Engineer: The target is a bacterial CBS domain-containing protein: MLVENVMTPKEKLIVISPMSTVREALKLMKEHKVRSVIVDKNTEDGAYGLLTFKNILQSIVAEDGDIDLLNVYDIATTPAFSVSAKLDVKYAAKMMVQNSIKRLLVIDNNELYGILTMTDIIGILMDSVE

The starting nanobody, numbered sequentially along its chain: QVQLQESGGGLVQPGGSLRLSCAASGTLSNRYVVGWYRQAPGKERELVASIINGNTLYYAESVEGRFTISRDNVKNTLYLQMNSLKPEDTAMYYCRDVKTFSWGQGTQVTVSS

Predicted structure:
Amino acid sequence: MLVENVMTPKEKLIVISPMSTVREALKLMKEHKVRSVIVDKNTEDGAYGLLTFKNILQSIVAEDGDIDLLNVYDIATTPAFSVSAKLDVKYAAKMMVQNSIKRLLVIDNNELYGILTMTDIIGILMDSVE
Amino acid sequence: QVQLQESGGGLVQPGGSLRLSCAASGTLSNRYVVGWYRQAPGKERELVASIINGNTLYYAESVEGRFTISRDNVKNTLYLQMNSLKPEDTAMYYCRDVKTFSWGQGTQVTVSS
Repeated sequence: MLVENVMTPKEKLIVISPMSTVREALKLMKEHKVRSVIVDKNTEDGAYGLLTFKNILQSIVAEDGDIDLLNVYDIATTPAFSVSAKLDVKYAAKMMVQNSIKRLLVIDNNELYGILTMTDIIGILMDSVE
Repeated sequence: QVQLQESGGGLVQPGGSLRLSCAASGTLSNRYVVGWYRQAPGKERELVASIINGNTLYYAESVEGRFTISRDNVKNTLYLQMNSLKPEDTAMYYCRDVKTFSWGQGTQVTVSS
């Protein structure tokens, strides 16, 4: 089973500019009821990032960051961990477990195709259980 | 940056229909969320519907089944088709491209008998 068969496709993913403020990111996440957003590339050669509630909790709550003064690029994970759409899901799962990662971007040829989550993989396993 | 101009609001009776339009001065983003928001008197703005690159992302529960968001890439225009309108849909309606986070003037929708 390939990553592309399990992932959430890019058409369902919210992308935000790295130059947006953290407040803008939080509002977008609240409005769309999502716990992470994709951070867009700054340049054609740049890398996608990932902004999660963990990033925000660490920078804002734990480190007293100002959500109006910090930009997404200040706190997001860039580059985000990623895998190919053509990878067998088994190896993506190994990577998640070994690195304690819940979310992987799906990127081929520096283009975003989707996101793979632990929940996506576990959902497939649960659906197979009787 | 991209400027957005809403139109198509007006006064309608309950059960009526309106089609809102949002014309963009630049290209509406294919990568970022584009959507419709509304603000009733004395209330905060709320997200009504959103779309990414022609694929619907979100509808508020209060409008699902009655409202349809769509996009015309040739005309560079975002639409909100509003059917079966109710008095509680009365609000100022705004479109927004998440890339800029700026707001336009809006278009008033009033549903009253």

Every structure and binding effect here is computed rather than measured.

Engineer: In CDR2 of the binder, S50 hydrogen-bonds to the target's H32. What does S50L do?

Analyst: It is predicted to diminish binding sharply, and the mutant has no reliable docked position. Leucine cannot make that hydrogen bond, and its bulk may not fit where a small serine sits.

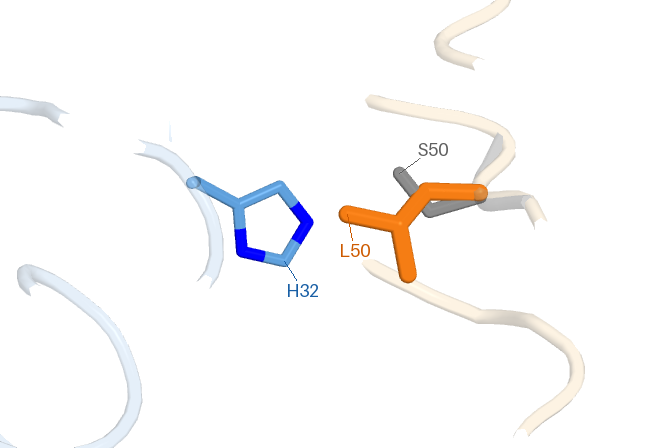
S50L, overlaid on the parent's pose near target H32, with the old side chain gray, the new one orange and target residues blue. Each close-up shows one of several predicted models, with close polar atoms joined by dashes; the text goes by what most predictions agree on, which may be fewer bonds.

Engineer: The binder's Y32, in CDR1, lies against target V15, I16, S17 and D40, and hydrogen-bonds to D40. How does Y32E fare?

Analyst: It comes out far behind in the prediction, with no convincing complex. Glutamate gives up the ring's broad surface and would bring a negative charge near target D40, probably a repulsive pairing.

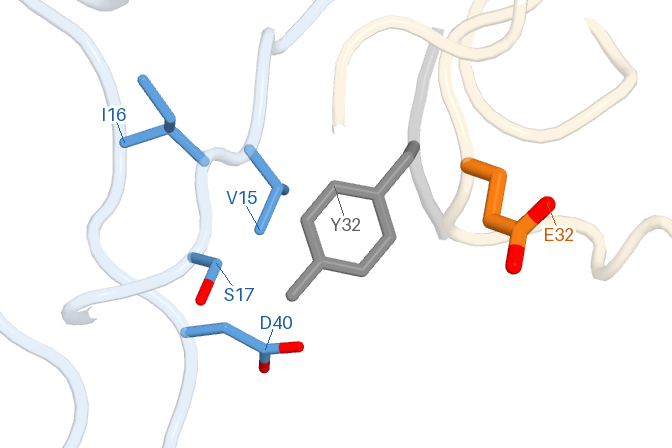
Y32E, overlaid on the parent's pose beside target V15, I16, S17 and D40.

Engineer: And Y32Q, putting a neutral amide on that same patch?

Analyst: That mutant is a much poorer predicted binder, and its placement is also uncertain. Charge alone therefore cannot explain the glutamate result. A flexible polar side chain seems a weak substitute for the ring against target V15 and I16.

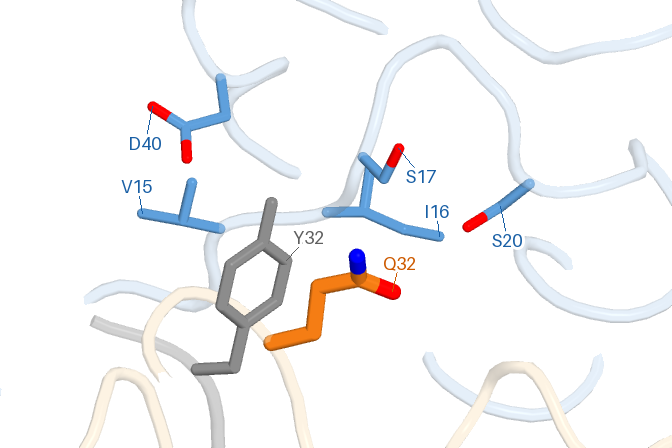
Y32Q with target V15, I16, S17, S20 and D40.

Engineer: What about a hydrophobic residue against that patch, with Y32V?

Analyst: It is far inferior by the score, again without a dependable pose. Valine is probably too short to cover the target from V15 to D40, and it has no hydroxyl for the hydrogen bond.

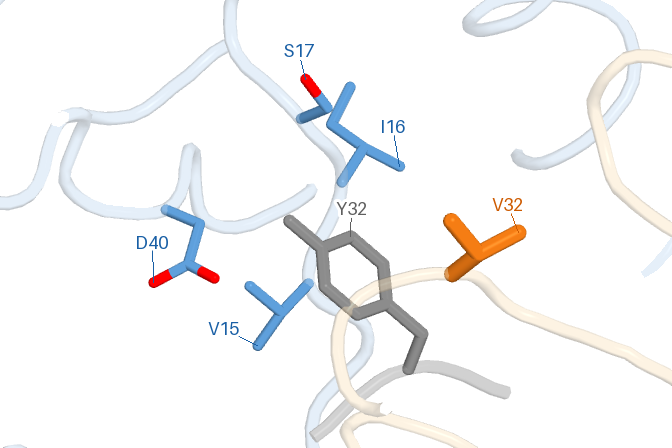
Y32V with target V15, I16, S17 and D40.

Engineer: G54L/Y58F changes two CDR2 positions. The binder's G54 has no consistent contact with the target, and Y58 only grazes target E31, H32 and K33. What happens?

Analyst: This mutant is expected to be a much stronger binder, and it becomes the parent. F58 settles against target E31 and H32, while L54 still makes no lasting contact. Binder V33 gains target H32, and binder I52 gains I14 and H32, as binder L57 leaves K12, I14 and H32. Losing the hydroxyl may let the ring sit closer, or the leucine may reshape the loop. Neither edit can be credited alone.

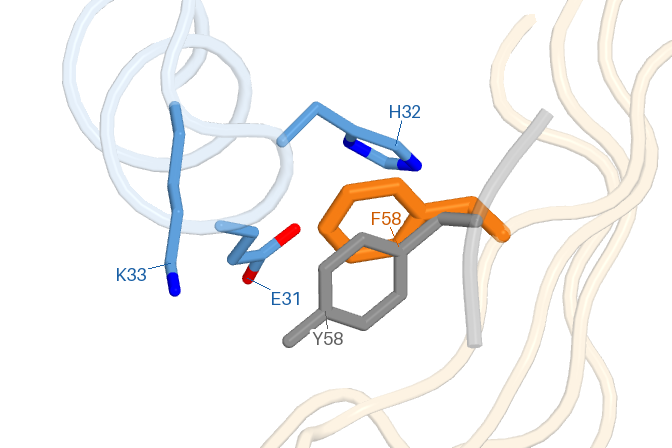
Y58F with target E31, H32 and K33.

Engineer: In that parent, the binder's V33 in CDR1 touches target I14 and H32. How does V33F compare?

Analyst: It is predicted to diminish binding greatly, and no trustworthy arrangement emerges. The space between those target residues may suit a compact side chain and leave no room for a phenyl ring.

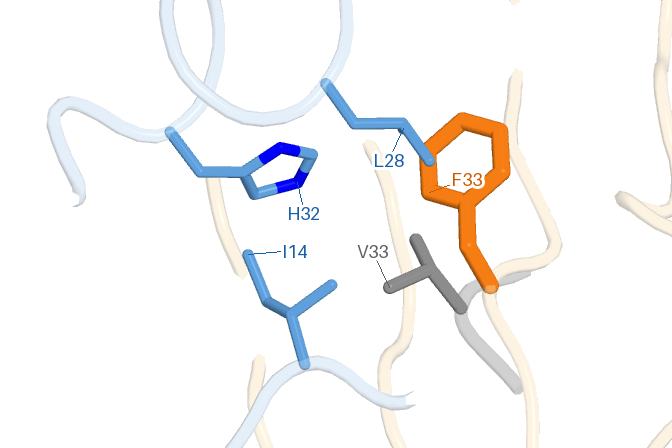
V33F with target I14, L28 and H32.

Engineer: Now N53K/F101H. The binder's N53, in CDR2, hydrogen-bonds to the backbone of target K10 and touches E11. Its F101, in CDR3, rests on target S20 and E24.

Analyst: The pair comes out behind in the prediction. K53 still touches target E11 but lacks the backbone hydrogen bond, and H101 only brushes S20 and E24. Binder T56 picks up target K12, while binder V33 loses H32. The missing bond or the looser fit of the more polar ring could be responsible.

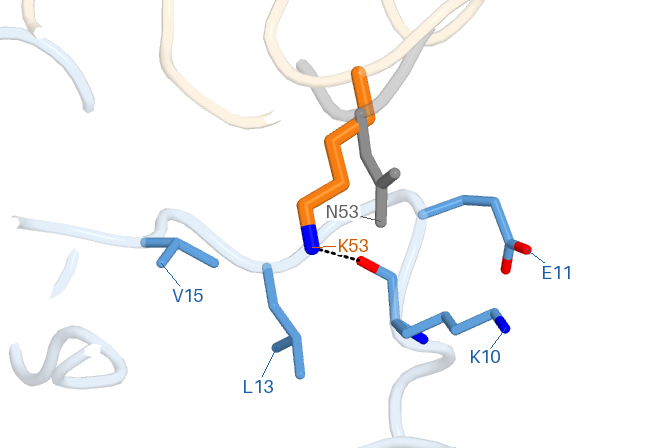
N53K with target K10, E11, L13 and V15.

Engineer: Back to the binder's Y32, on target V15, I16, S17 and D40. What does Y32M give?

Analyst: A poorer predicted binder than the parent. Methionine keeps touching the same residues but loses the hydrogen bond to D40. A long nonpolar side chain apparently supplies some of the packing, while tyrosine adds a flat ring and a polar tip.

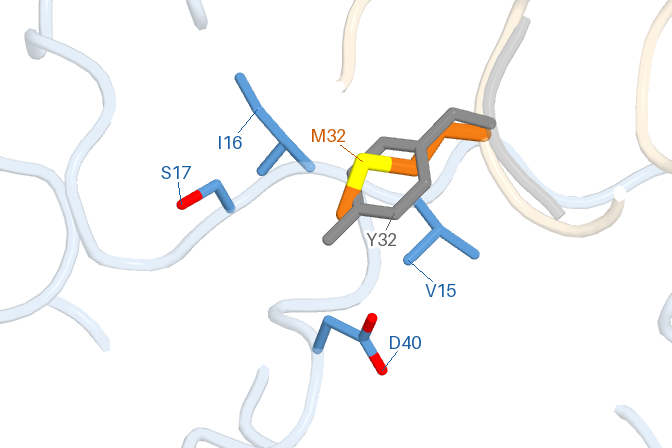
Y32M with target V15, I16, S17 and D40.

Engineer: The binder's R96, in CDR3, has no stable contact with the target. What about R96Y?

Analyst: It is inferior by the score. Y96 makes no steady contact either, and binder V33 loses its contact with target H32. The effect may be indirect, since the contacts at position 96 do not explain it.

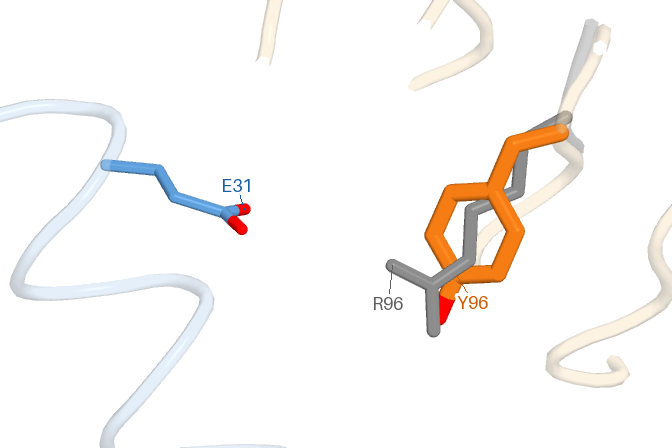
R96Y with target E31.

Engineer: V33P/S50P replaces the binder's valine on target I14 and H32, and its serine that hydrogen-bonds to H32. How does that go?

Analyst: The mutant is expected to be a far weaker binder, and it cannot be placed with confidence. Proline removes the serine hydroxyl, and at either site it could distort the backbone that presents these side chains. Their separate costs are unknown.

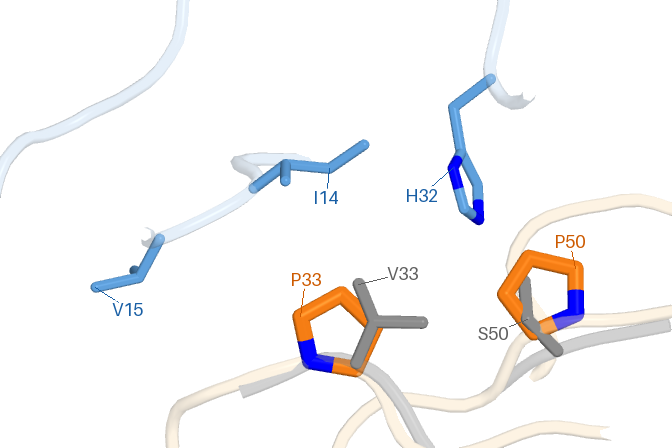
V33P/S50P, overlaid on the parent's pose near target I14, V15 and H32.

Engineer: The binder's T56, in CDR2, hydrogen-bonds to the backbone of target E11. What is the effect of T56G?

Analyst: It is predicted to boost binding, so it joins G54L/Y58F in the parent. G56 hardly touches target E11, but its neighbours shift: binder I52 trades target H32 for E11, and binder N53 moves its packing from E11 to K10. Glycine's flexibility may let the loop settle in a way that outweighs the lost hydrogen bond.

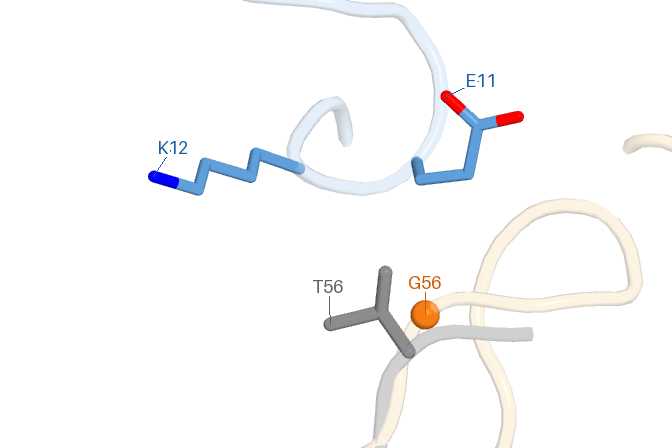
T56G with target E11 and K12.

Engineer: V33I/F58Y enlarges the binder's valine on target I14 and H32, and restores the hydroxyl to its ring on H32. What is the result?

Analyst: It comes out behind the parent in the prediction. I33 keeps the valine's partners, and Y58 stays on target H32 while adding a hydrogen bond to the backbone of E31. An extra hydrogen bond evidently guarantees nothing. Isoleucine may crowd its site, or the hydroxyl may be costly to take out of water, but the contacts do not settle it.

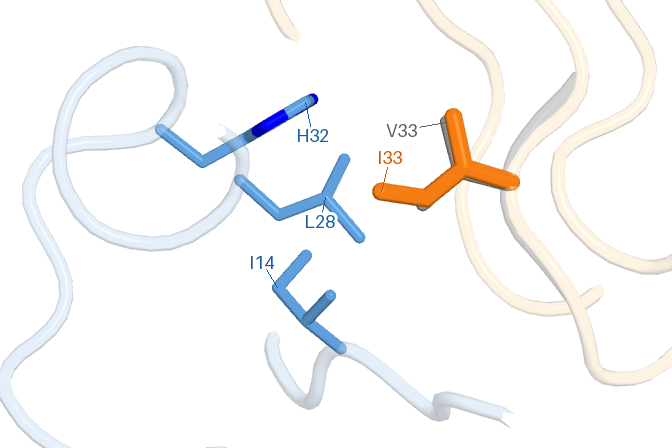
V33I with target I14, L28 and H32.

Engineer: What about Y32N, in place of the binder's tyrosine that spans target V15, I16, S17 and D40?

Analyst: It is a far poorer predicted binder, with no credible pose. Asparagine can form hydrogen bonds, but it is probably too short and polar to cover this patch. Among the replacements here, only the long, nonpolar methionine keeps a defined fit.

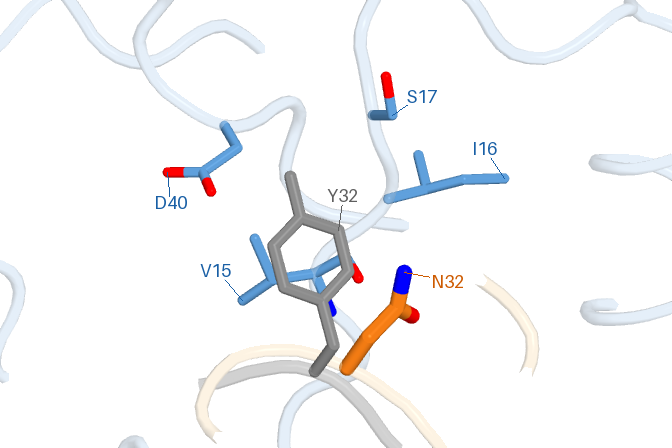
Y32N with target V15, I16, S17 and D40.

Engineer: Consider R31K/G56A. The binder's R31, in CDR1, leans on target V15 and forms a salt bridge with D40, while its G56 just grazes target E11.

Analyst: Together they are predicted to diminish binding sharply. K31 keeps the salt bridge and packs against D40, but leaves V15. A56 touches target K12. Binder I52 returns from target E11 to H32, binder N53 returns from K10 to E11, and binder N55 also meets E11. That largely undoes the shift seen with T56G, so even a methyl group may disturb the loop, though the lysine could equally bear the cost.

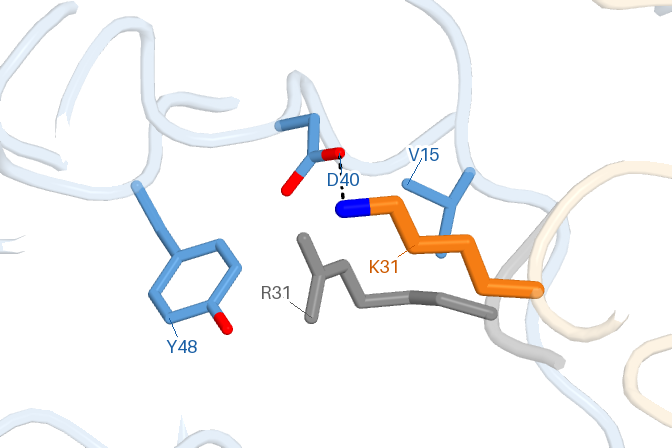
R31K with target V15, D40 and Y48.

Engineer: The binder's N53 now rests on target K10 and hydrogen-bonds to its backbone. How does N53Q do?

Analyst: It is about level with the parent by the score, so N53 stays. Q53 keeps those interactions and adds a hydrogen bond to the backbone of target L13. Either amide seems to serve, and the longer one's flexibility may offset its extra bond.

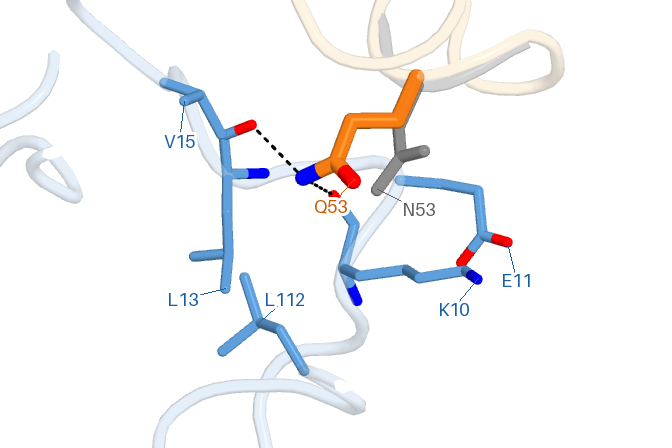
N53Q with target K10, E11, L13, V15 and L112.

Engineer: R31I/N53G replaces the binder's arginine on target V15 and D40, and its asparagine on target K10. What follows?

Analyst: It is expected to be a much weaker binder. I31 keeps target V15 but cannot form the salt bridge, and G53 loses K10 and only skims E11. Binder I52 moves from target E11 to L13 and H32. Both polar anchors disappear together, which plausibly explains the drop without showing which matters more.

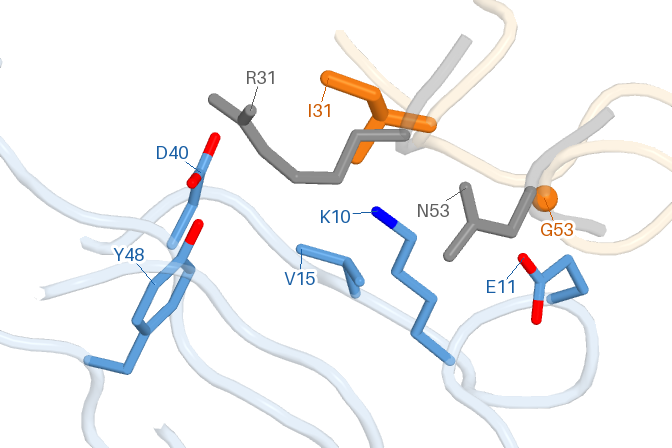
R31I/N53G with target K10, E11, V15, D40 and Y48.

Engineer: The binder's F58 lies against target H32. What does F58R do?

Analyst: It comes out far behind in the prediction. R58 scarcely reaches H32, binder L47 loses target E31 and H32, and binder S50 loses its hydrogen bond to H32. Binder R96 gains a salt bridge with target E31, and binder F101 gains I16 and L28, but these do not compensate. The ring at 58 probably helps hold the whole cluster around the histidine together.

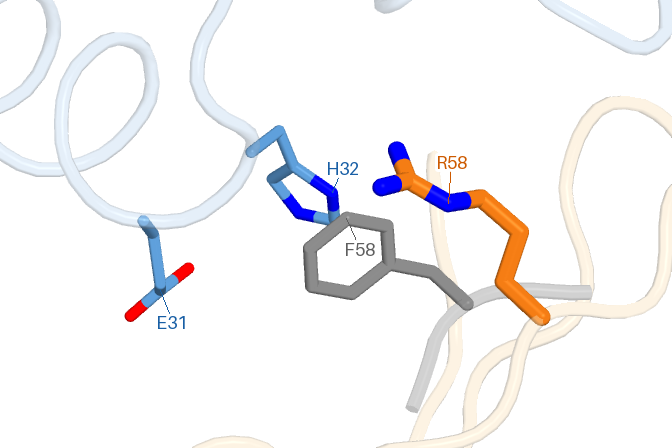
F58R with target E31 and H32.

Engineer: Which design is best overall?

Analyst: The one carrying G54L/T56G/Y58F, which is far superior to the start by the score and has a confidently modelled interface. Its sequence is: QVQLQESGGGLVQPGGSLRLSCAASGTLSNRYVVGWYRQAPGKERELVASIINLNGLFYAESVEGRFTISRDNVKNTLYLQMNSLKPEDTAMYYCRDVKTFSWGQGTQVTVSS

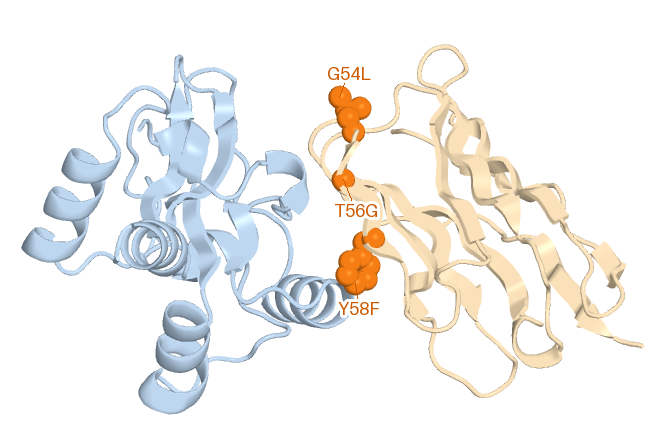
The whole final complex, with the target pale blue, the binder pale orange and the side chains that differ from the start as orange spheres.

Engineer: So what does this target want from a binder?

Analyst: At target V15, I16, S17 and D40, the predictions favor tyrosine at binder position 32, for its broad packing and its hydrogen bond. Beside it they favor R31, which reaches both V15 and D40, although it changes only in paired edits.

Around the target's helical E31 and H32, they favor a compact V33, a small hydrogen-bonding S50 and an aromatic residue at 58, with phenylalanine in the best design. The binder's framework Y37 and L47 complete that cluster, while its V98 and F101 touch target L28 and S20. Of these supporting residues, only F101 is varied, and never alone.

Near target K10 and E11, they favor an amide at binder position 53 to bond with the backbone, and glycine at 56, with binder I52 resting on target E11 and I14. Binder L54 is carried along, but its own contribution is unknown.

The predictions disfavor short, polar or acidic replacements for binder Y32, bulk at 33 or 50, the proline pair at those positions, tyrosine at 96 and arginine at 58. They also give no reason to prize an added hydrogen bond or salt bridge for its own sake, especially when the packing around target H32 is lost.